# Side-chain changes in a minibinder for a bacterial PilZ domain protein

The starting design was a 63-residue minibinder that laid two helices and their connecting loop against its target, a bacterial PilZ domain-containing protein. Every structure and effect described here was computed rather than measured.

Target sequence: MATAFEQNNSPGIKARWPVTILSNRCLIEGESRNITANGILARCKKPLDENETYRIVITLPNRRYVAVTGKVTWSNLDGIDPNGTFSDMAFYFVELPEEDRSLLNQAVSAQLA

Starting binder: QITISKSMSPDEVANIVVKNHRALNRYLENSDDDYDREYLKLEKNFKDLIKLAKKYYKELEKQ

In silico complex, binder last:
């Protein structure tokens, strides 16, 4: 079965890009798993609260950075390490300024090439 | 050059991180060379800022 993230955001690209996720309570490091125009699936070192918003800094391969505001819309608890040290989290982009969108689109396109 | 203190709110810290990444990107829009000396300095400053932010949140988690 396709994940809820994949069903909601088209196929996207499989990219392993570092991410830094910030909220009012924590900073969490992770790595992307899949990236679309409207969202990101990231593997995070600890679970995040669903339906909260986060600032997400994505490190692109060309040494540029994209900062987005995303909302956690789904998590895959079945993918969590039995020790509970990470989880896959889907984020929907609720705020993505035009300059960041342009850089993200360029990086996604370069990866598909 | 940029500092993060315990008196700052988490929202202020997040805003500083976001604002500084955009300064780096904006420099690259106007540069012909991704490896010039000024870019490398700005990139290092941004990476150092992330380290400071990580320390800030690590202390916040202890509260």
């Amino acid at each position: 079965m396709a994940t809820a993230f994949e069903q909601n955001n088209s196929p996207g690209i499989k990219a392993r890009w570092p991410v830094t996720i910030l909220s009012n309570r924590c900073l969490i490091e992770g790595e992307s798993r899949n990236i679309t125009a409207n969202g990101i699936l990231a593997r995070c070192k600890k679970p995040l609260d669903e339906n909260e918003t986060y600032r997400i800094v994505i490190t692109l391969p060309n040494r540029r950075y994209v900062a987005v505001t995303g909302k956690v819309t789904w998590s895959n608890l079945d993918g969590i390490d039995p020790n509970g040290t990470f989880s896959d989290m889907a984020f929907y982009f609720v705020e993505l300024p035009e300059e960041d969108r342009s850089l993200l689109n360029q990086a996604v396109s370069a990866q598909l090439a | 050059q940029i500092t993060i203190s315990k008196s700052m709110s988490p929202d202020e810290v997040a805003n500083i991180v976001v604002k500084n990444h955009r300064a780096l990107n904006r420099y690259l829009e106007n540069s012909d060379d991704d490896y010039d000396r000024e870019y490398l300095k700005l990139e290092k400053n941004f990476k150092d800022l992330i380290k400071l932010a990580k320390k800030y949140y690590k202390e916040l988690e202890k509260q």

The binder's first helix ran past the target's L22 and R55, along the strand carrying R64 to A67, and reached a target helix at D100 and L103. The connecting loop and the start of the second helix met the target's R63 and R64. Farther along, the binder's Y57 rested on the target's L22 and R25 to L27.

## Round 1

Three binder substitutions came first: H to Q at position 21, A to K at 23 and E to V at 29. In the prediction they seemed to help, and they were kept.

All lay in the first helix, but only position 21 touched the target steadily. Glutamine preserved histidine's packing on the target's Y65 to A67 and its hydrogen bond to D100, while its backbone partner shifted from A67 to Y65. The binder's E43 also gained a hydrogen bond to Y65. A flexible amide may suit this strand, though its contribution was not isolated.

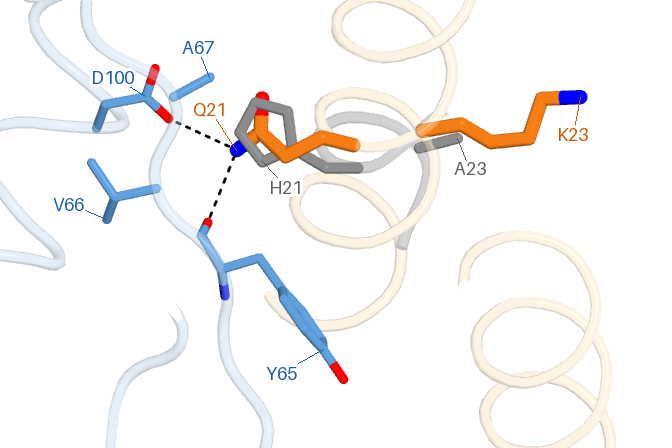
The binder's H21Q and A23K near target Y65, V66, A67 and D100, with old side chains gray, new ones orange and target residues blue. These views use one predicted model apiece and draw its polar contacts as dashes; the text counts only contacts that most of the models share.

## Round 2

Adding D to V at position 34 and L to F at 60 was expected to tighten binding, and both were carried forward.

In the binder's loop, V34 traded a salt bridge with the target's R64 for packing against it, and hydrogen-bonded through the backbone to R63. The binder's D32 took over the salt bridge. Arginine's hydrocarbon stem and charged tip may thus each have found a partner. F60 lay against the target's R25, as leucine had.

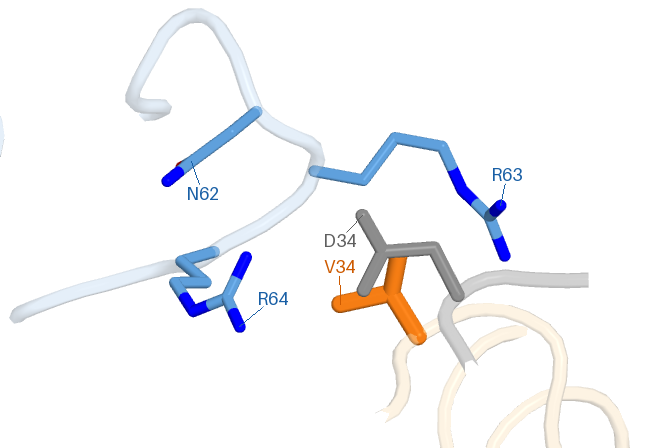
D34V beside target N62, R63 and R64.

## Round 3

With N to D at position 15, L to R at 24 and L to F at 28, predicted binding worsened sharply, and the variant was dropped.

No reliable bound arrangement emerged. These first-helix positions had hydrogen-bonded to the target's R55 and packed on Y65 and R64, respectively. Charge or extra bulk in place of the leucines may have spoiled the fit along the strand.

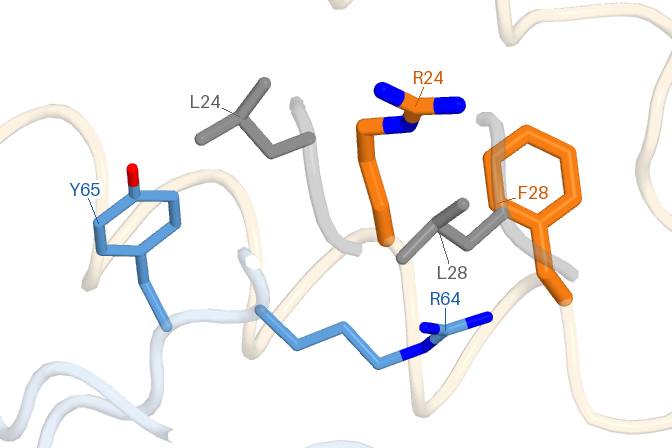
L24R and L28F near target R64 and Y65, with the variant overlaid on the earlier design's pose.

## Round 4

The next variant carried Q to M at position 21 and Y to E at 39. Its modelled grip was looser than that of the best design so far, which stayed in place.

Methionine still covered the target's Y65 to A67, but lost the hydrogen bonds to the strand backbone and D100. Early in the binder's second helix, E39 formed a salt bridge with the target's R63 instead of tyrosine's hydrogen bond to that residue's backbone. The binder's loop also lost contacts with R64. Either substitution could have been responsible.

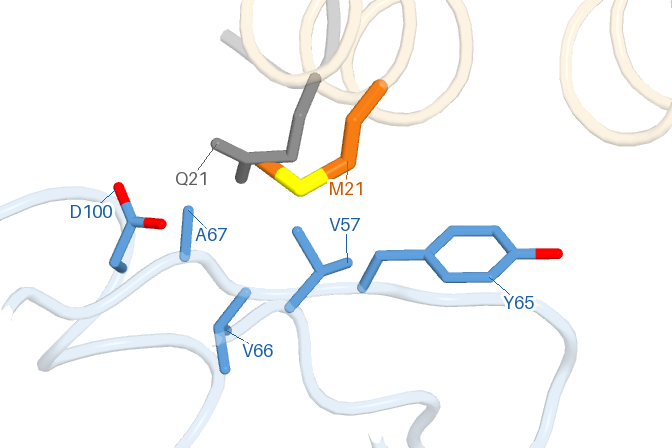
Q21M among target V57, Y65, V66, A67 and D100.

## Round 5

Under N to S at position 25 alone, the computed affinity moved upward, giving a new best design so far.

Serine kept the hydrogen bond to the target's D100 but gave up asparagine's contacts with the Y65 backbone and L103. Meanwhile, the binder's R22 reached the backbone of the target's A67, and its L28 packed on L103. The smaller side chain probably let the first helix settle more comfortably.

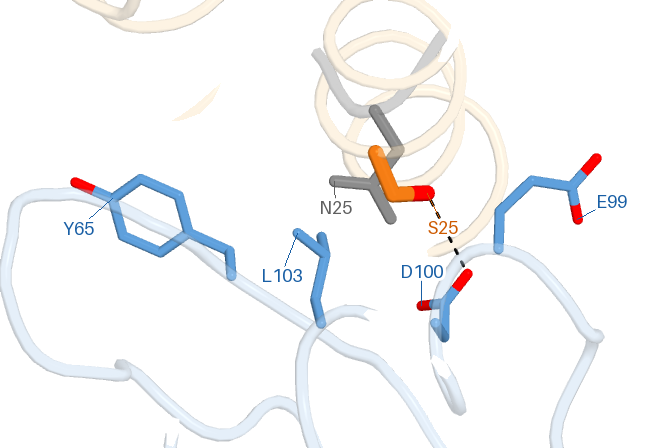
N25S near target Y65, E99, D100 and L103.

## Round 6

R to S at position 22, S to A at 25 and Y to D at 35 came next. The best design so far was predicted to remain the better binder, and was retained.

The binder's R22 had contacted the target's A67 and P97 and formed a salt bridge with D100; serine held none of these. Alanine at 25 lacked the hydroxyl that had bonded to D100, so that carboxylate lost partners at both positions, a plausible cost. The binder's Y35 had only grazed the target's R63, and D35 made no lasting contact.

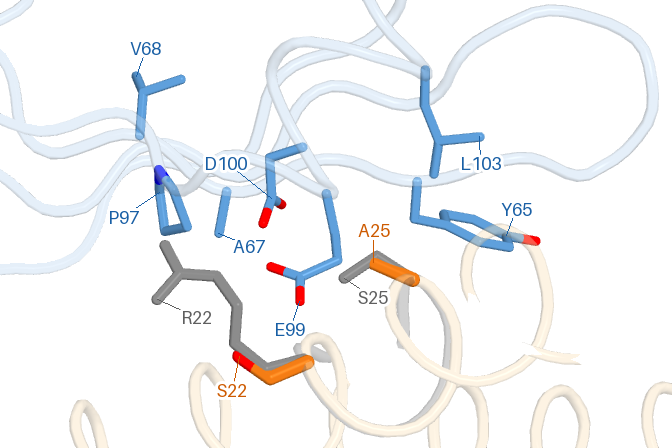
S25A and R22S near target Y65, A67, P97, E99, D100 and L103.

## Round 7

N to D at position 15, D to G at 32 and K to L at 47 seemed to do little to predicted binding, and were not kept.

The binder's D15 turned a hydrogen bond with the target's R55 into a salt bridge, and L47, in the second helix, packed on Y65, which lysine had only brushed. G32 lost the salt bridge to the target's R64. These effects may have cancelled, or each may have been small.

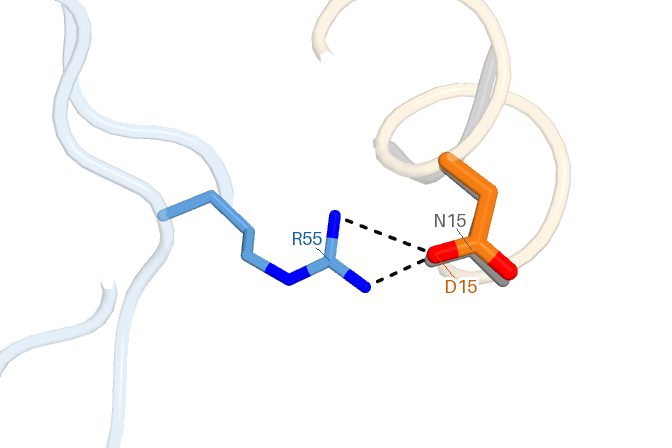
N15D beside target R55.

## Round 8

Introducing V to Y at position 34 and F to Q at 60 was expected to weaken binding, so neither was adopted.

The binder's Y34 kept the backbone hydrogen bond to the target's R63, but contacted N62 instead of packing on R63 and R64. The salt bridge from the binder's D32 disappeared, and Q60 lost touch with the target's R25. Tyrosine may have been too large to sit as valine had.

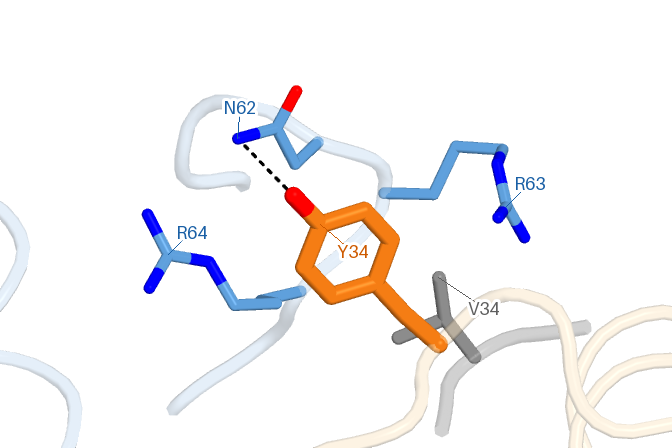
V34Y beside target N62, R63 and R64.

## Round 9

Predicted binding held with T to E at position 3 and D to A at 11, and the pair was set aside.

Neither original binder residue had a steady target contact in the best design so far. E3 gained none, and A11 only skimmed the target's N24, consistent with both being peripheral.

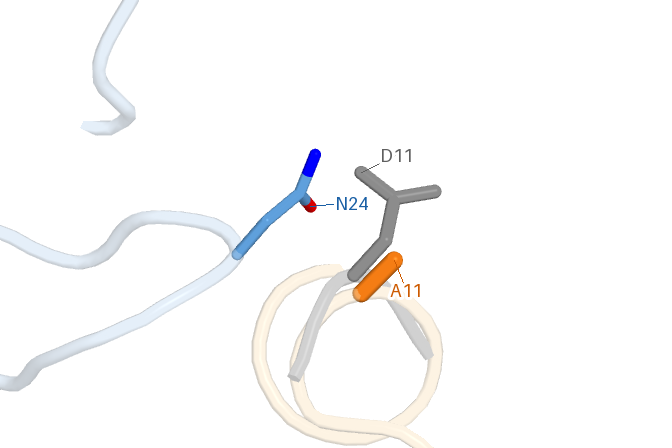
D11A near target N24.

## Round 10

N to D at position 15 and K to L at 47 returned with D32 intact. The modelled grip was about the same as before, and they were not kept.

The contacts with the target's R55 and Y65 reappeared, so the loss of D32 had probably not masked a gain in round 7. A salt bridge can offer little over a hydrogen bond when both charges must shed water to form it.

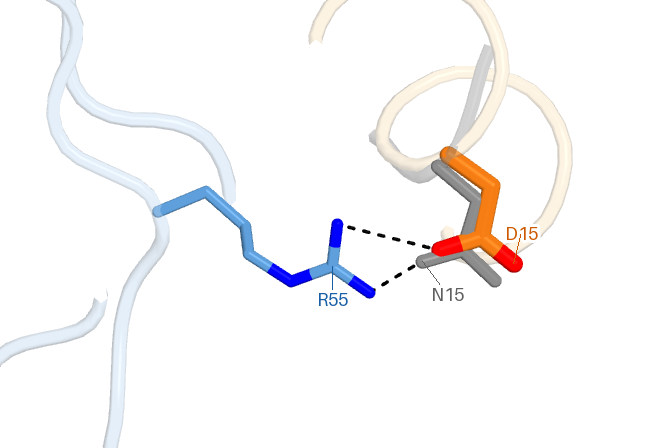
N15D next to target R55.

## Round 11

Under E to Q at position 12 and K to L at 47, the computed affinity scarcely moved, and the best design so far stood.

Binder position 12 made no steady target contact in either form. L47 again lay on the target's Y65, while the binder's F46 lost its packing on V57.

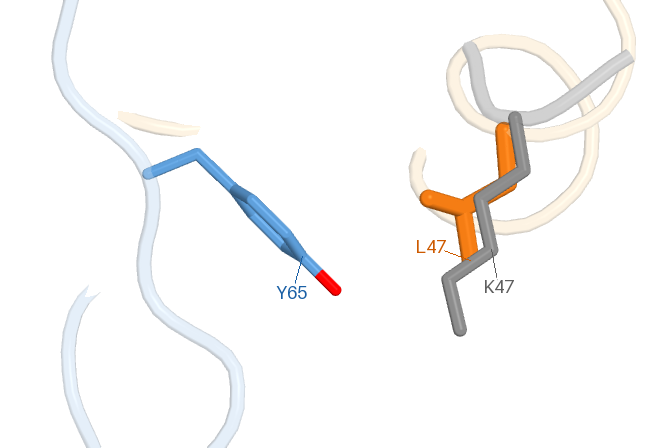
K47L beside target Y65.

## Round 12

K to L at position 47, tested alone, was predicted to roughly match the best design so far, and was left out.

Leucine packed on the target's Y65, while the binder's R22 lost its bond to the A67 backbone. With the binder's Q21, L24, E43 and F46 already around Y65, further coverage may have had little to offer.

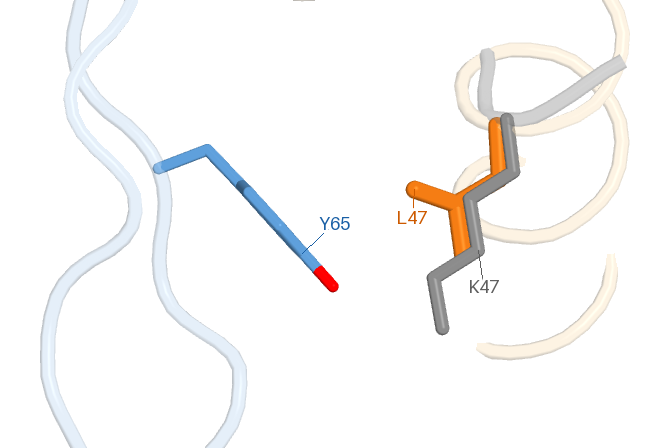
K47L next to target Y65.

## Round 13

N to D at position 15, R to S at 22 and L to Q at 52 seemed to make little difference in the model, and were not adopted.

The binder's D15 paired with the target's R55, and position 52 stayed clear of the interface. S22 again shed all of arginine's contacts. This suggested that R22 was dispensable, at least with S25 present, and cast suspicion on the other substitutions in round 6.

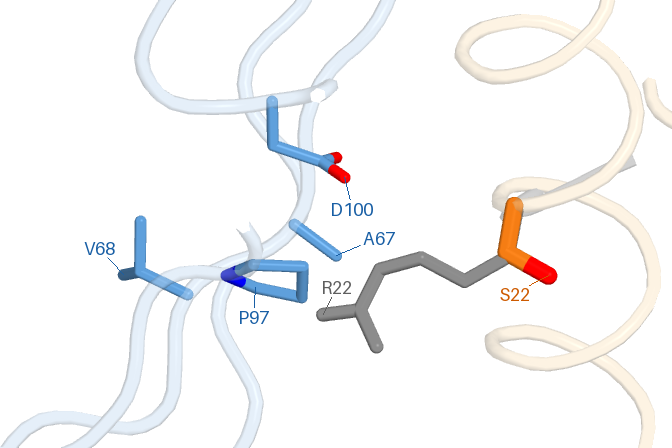
R22S near target A67, V68, P97 and D100.

## Round 14

Adding L to P at position 28 and V to L at 34 was expected to weaken binding, and both were dropped.

The binder's L34 reproduced valine's contacts, whereas P28 lost the packing on the target's R64 and L103. The neighboring R22 and V29 also lost target contacts, although new backbone hydrogen bonds formed to R64. Proline, which disrupts helices, was the likelier cause.

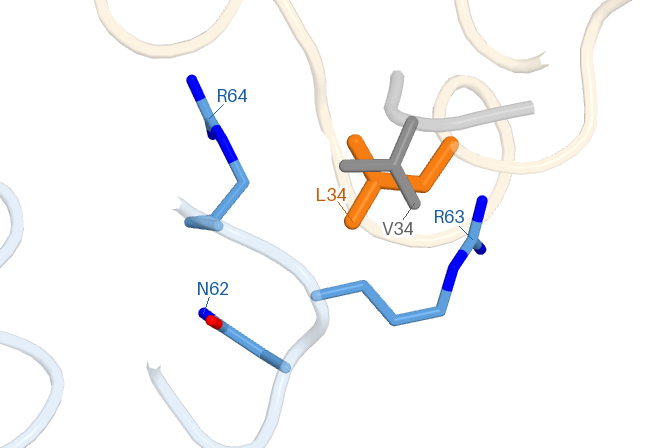
V34L beside target N62, R63 and R64.

## Round 15

Predicted binding held with A to L at position 14, R to N at 22 and F to G at 60, and none was carried forward.

The binder's L14 extended its packing from the target's L22 to S23 and N24. N22 exchanged arginine's contacts for a hydrogen bond to the target's R55, and G60 lost contact with R25. Either the ring at 60 mattered little or the other changes compensated.

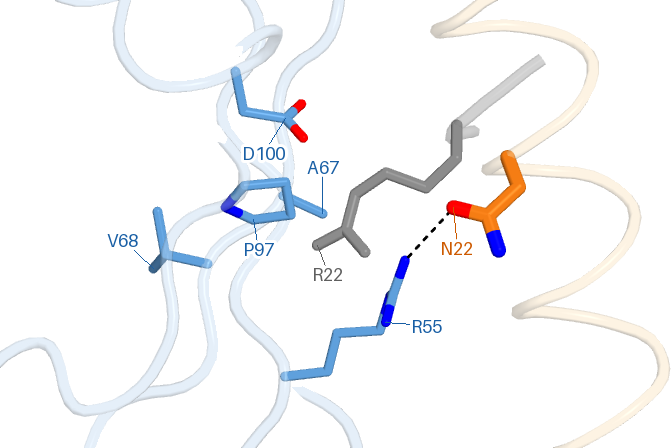
R22N near target R55, A67, V68, P97 and D100.

## Round 16

With only Y to D at position 39, the modelled grip was far looser than before, and the substitution was rejected.

The prediction no longer placed the binder with confidence. Tyrosine had hydrogen-bonded to the backbone of the target's R63, which aspartate was probably too short to reach. Together with the glutamate in round 4, this suggested that an acid was no replacement for the ring and hydroxyl, even beside an arginine.

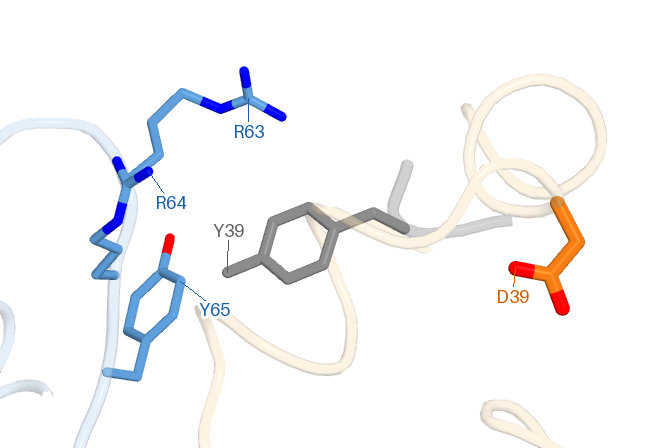
Y39D near target R63, R64 and Y65, with the variant overlaid on the earlier design's pose.

## Round 17

Under V to D at position 34 and Y to M at 57, the computed affinity fell steeply, and the variant was discarded.

The binder's D34 made no steady contact. M57 still touched the target's C26 and L27, but lost tyrosine's packing on L22 and R25 and its hydrogen bond to the S23 backbone. Since earlier designs had docked with D34, losing tyrosine may have mattered more, though the two were not separated.

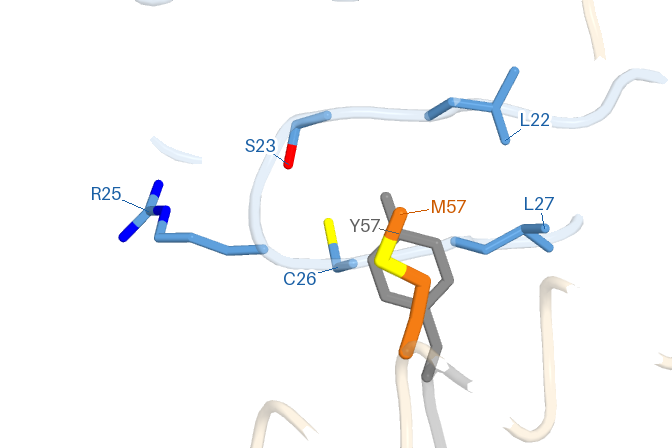
Y57M among target L22, S23, R25, C26 and L27.

## What the predictions favor

The best design overall came from round 5. It carried H21Q, A23K, S in place of N25, E29V, D34V and L60F, had a confidently modelled interface, and was predicted to bind far better than the start.

Final binder: QITISKSMSPDEVANIVVKNQRKLSRYLVNSDDVYDREYLKLEKNFKDLIKLAKKYYKEFEKQ

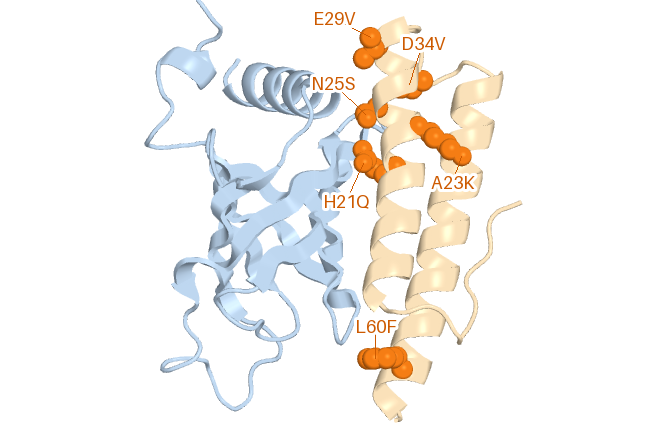
The final complex, with the target pale blue, the binder pale orange and side chains that differ from the start as orange spheres.

The predictions favored polar partners for the target's exposed backbone and D100: glutamine at binder position 21, a small serine at 25 and tyrosine at 39. They also favored tyrosine at 57 over the target's L22 to L27 patch, leucines at 24 and 28 along the strand, and a compact valine at 34 against R63 and R64. Only positions 25 and 39 among these were tested alone. Binder positions 15, 22, 47 and 60 appeared more tolerant, and extra contacts at 15 and 47 brought no predicted gain.

The clearest thing to avoid was aspartate at binder position 39. Evidence from combined substitutions also argued against proline at 28, charge or bulk in place of the leucines at 24 and 28, tyrosine at 34, and removing the hydrogen-bonding groups at 21, 25 or 57.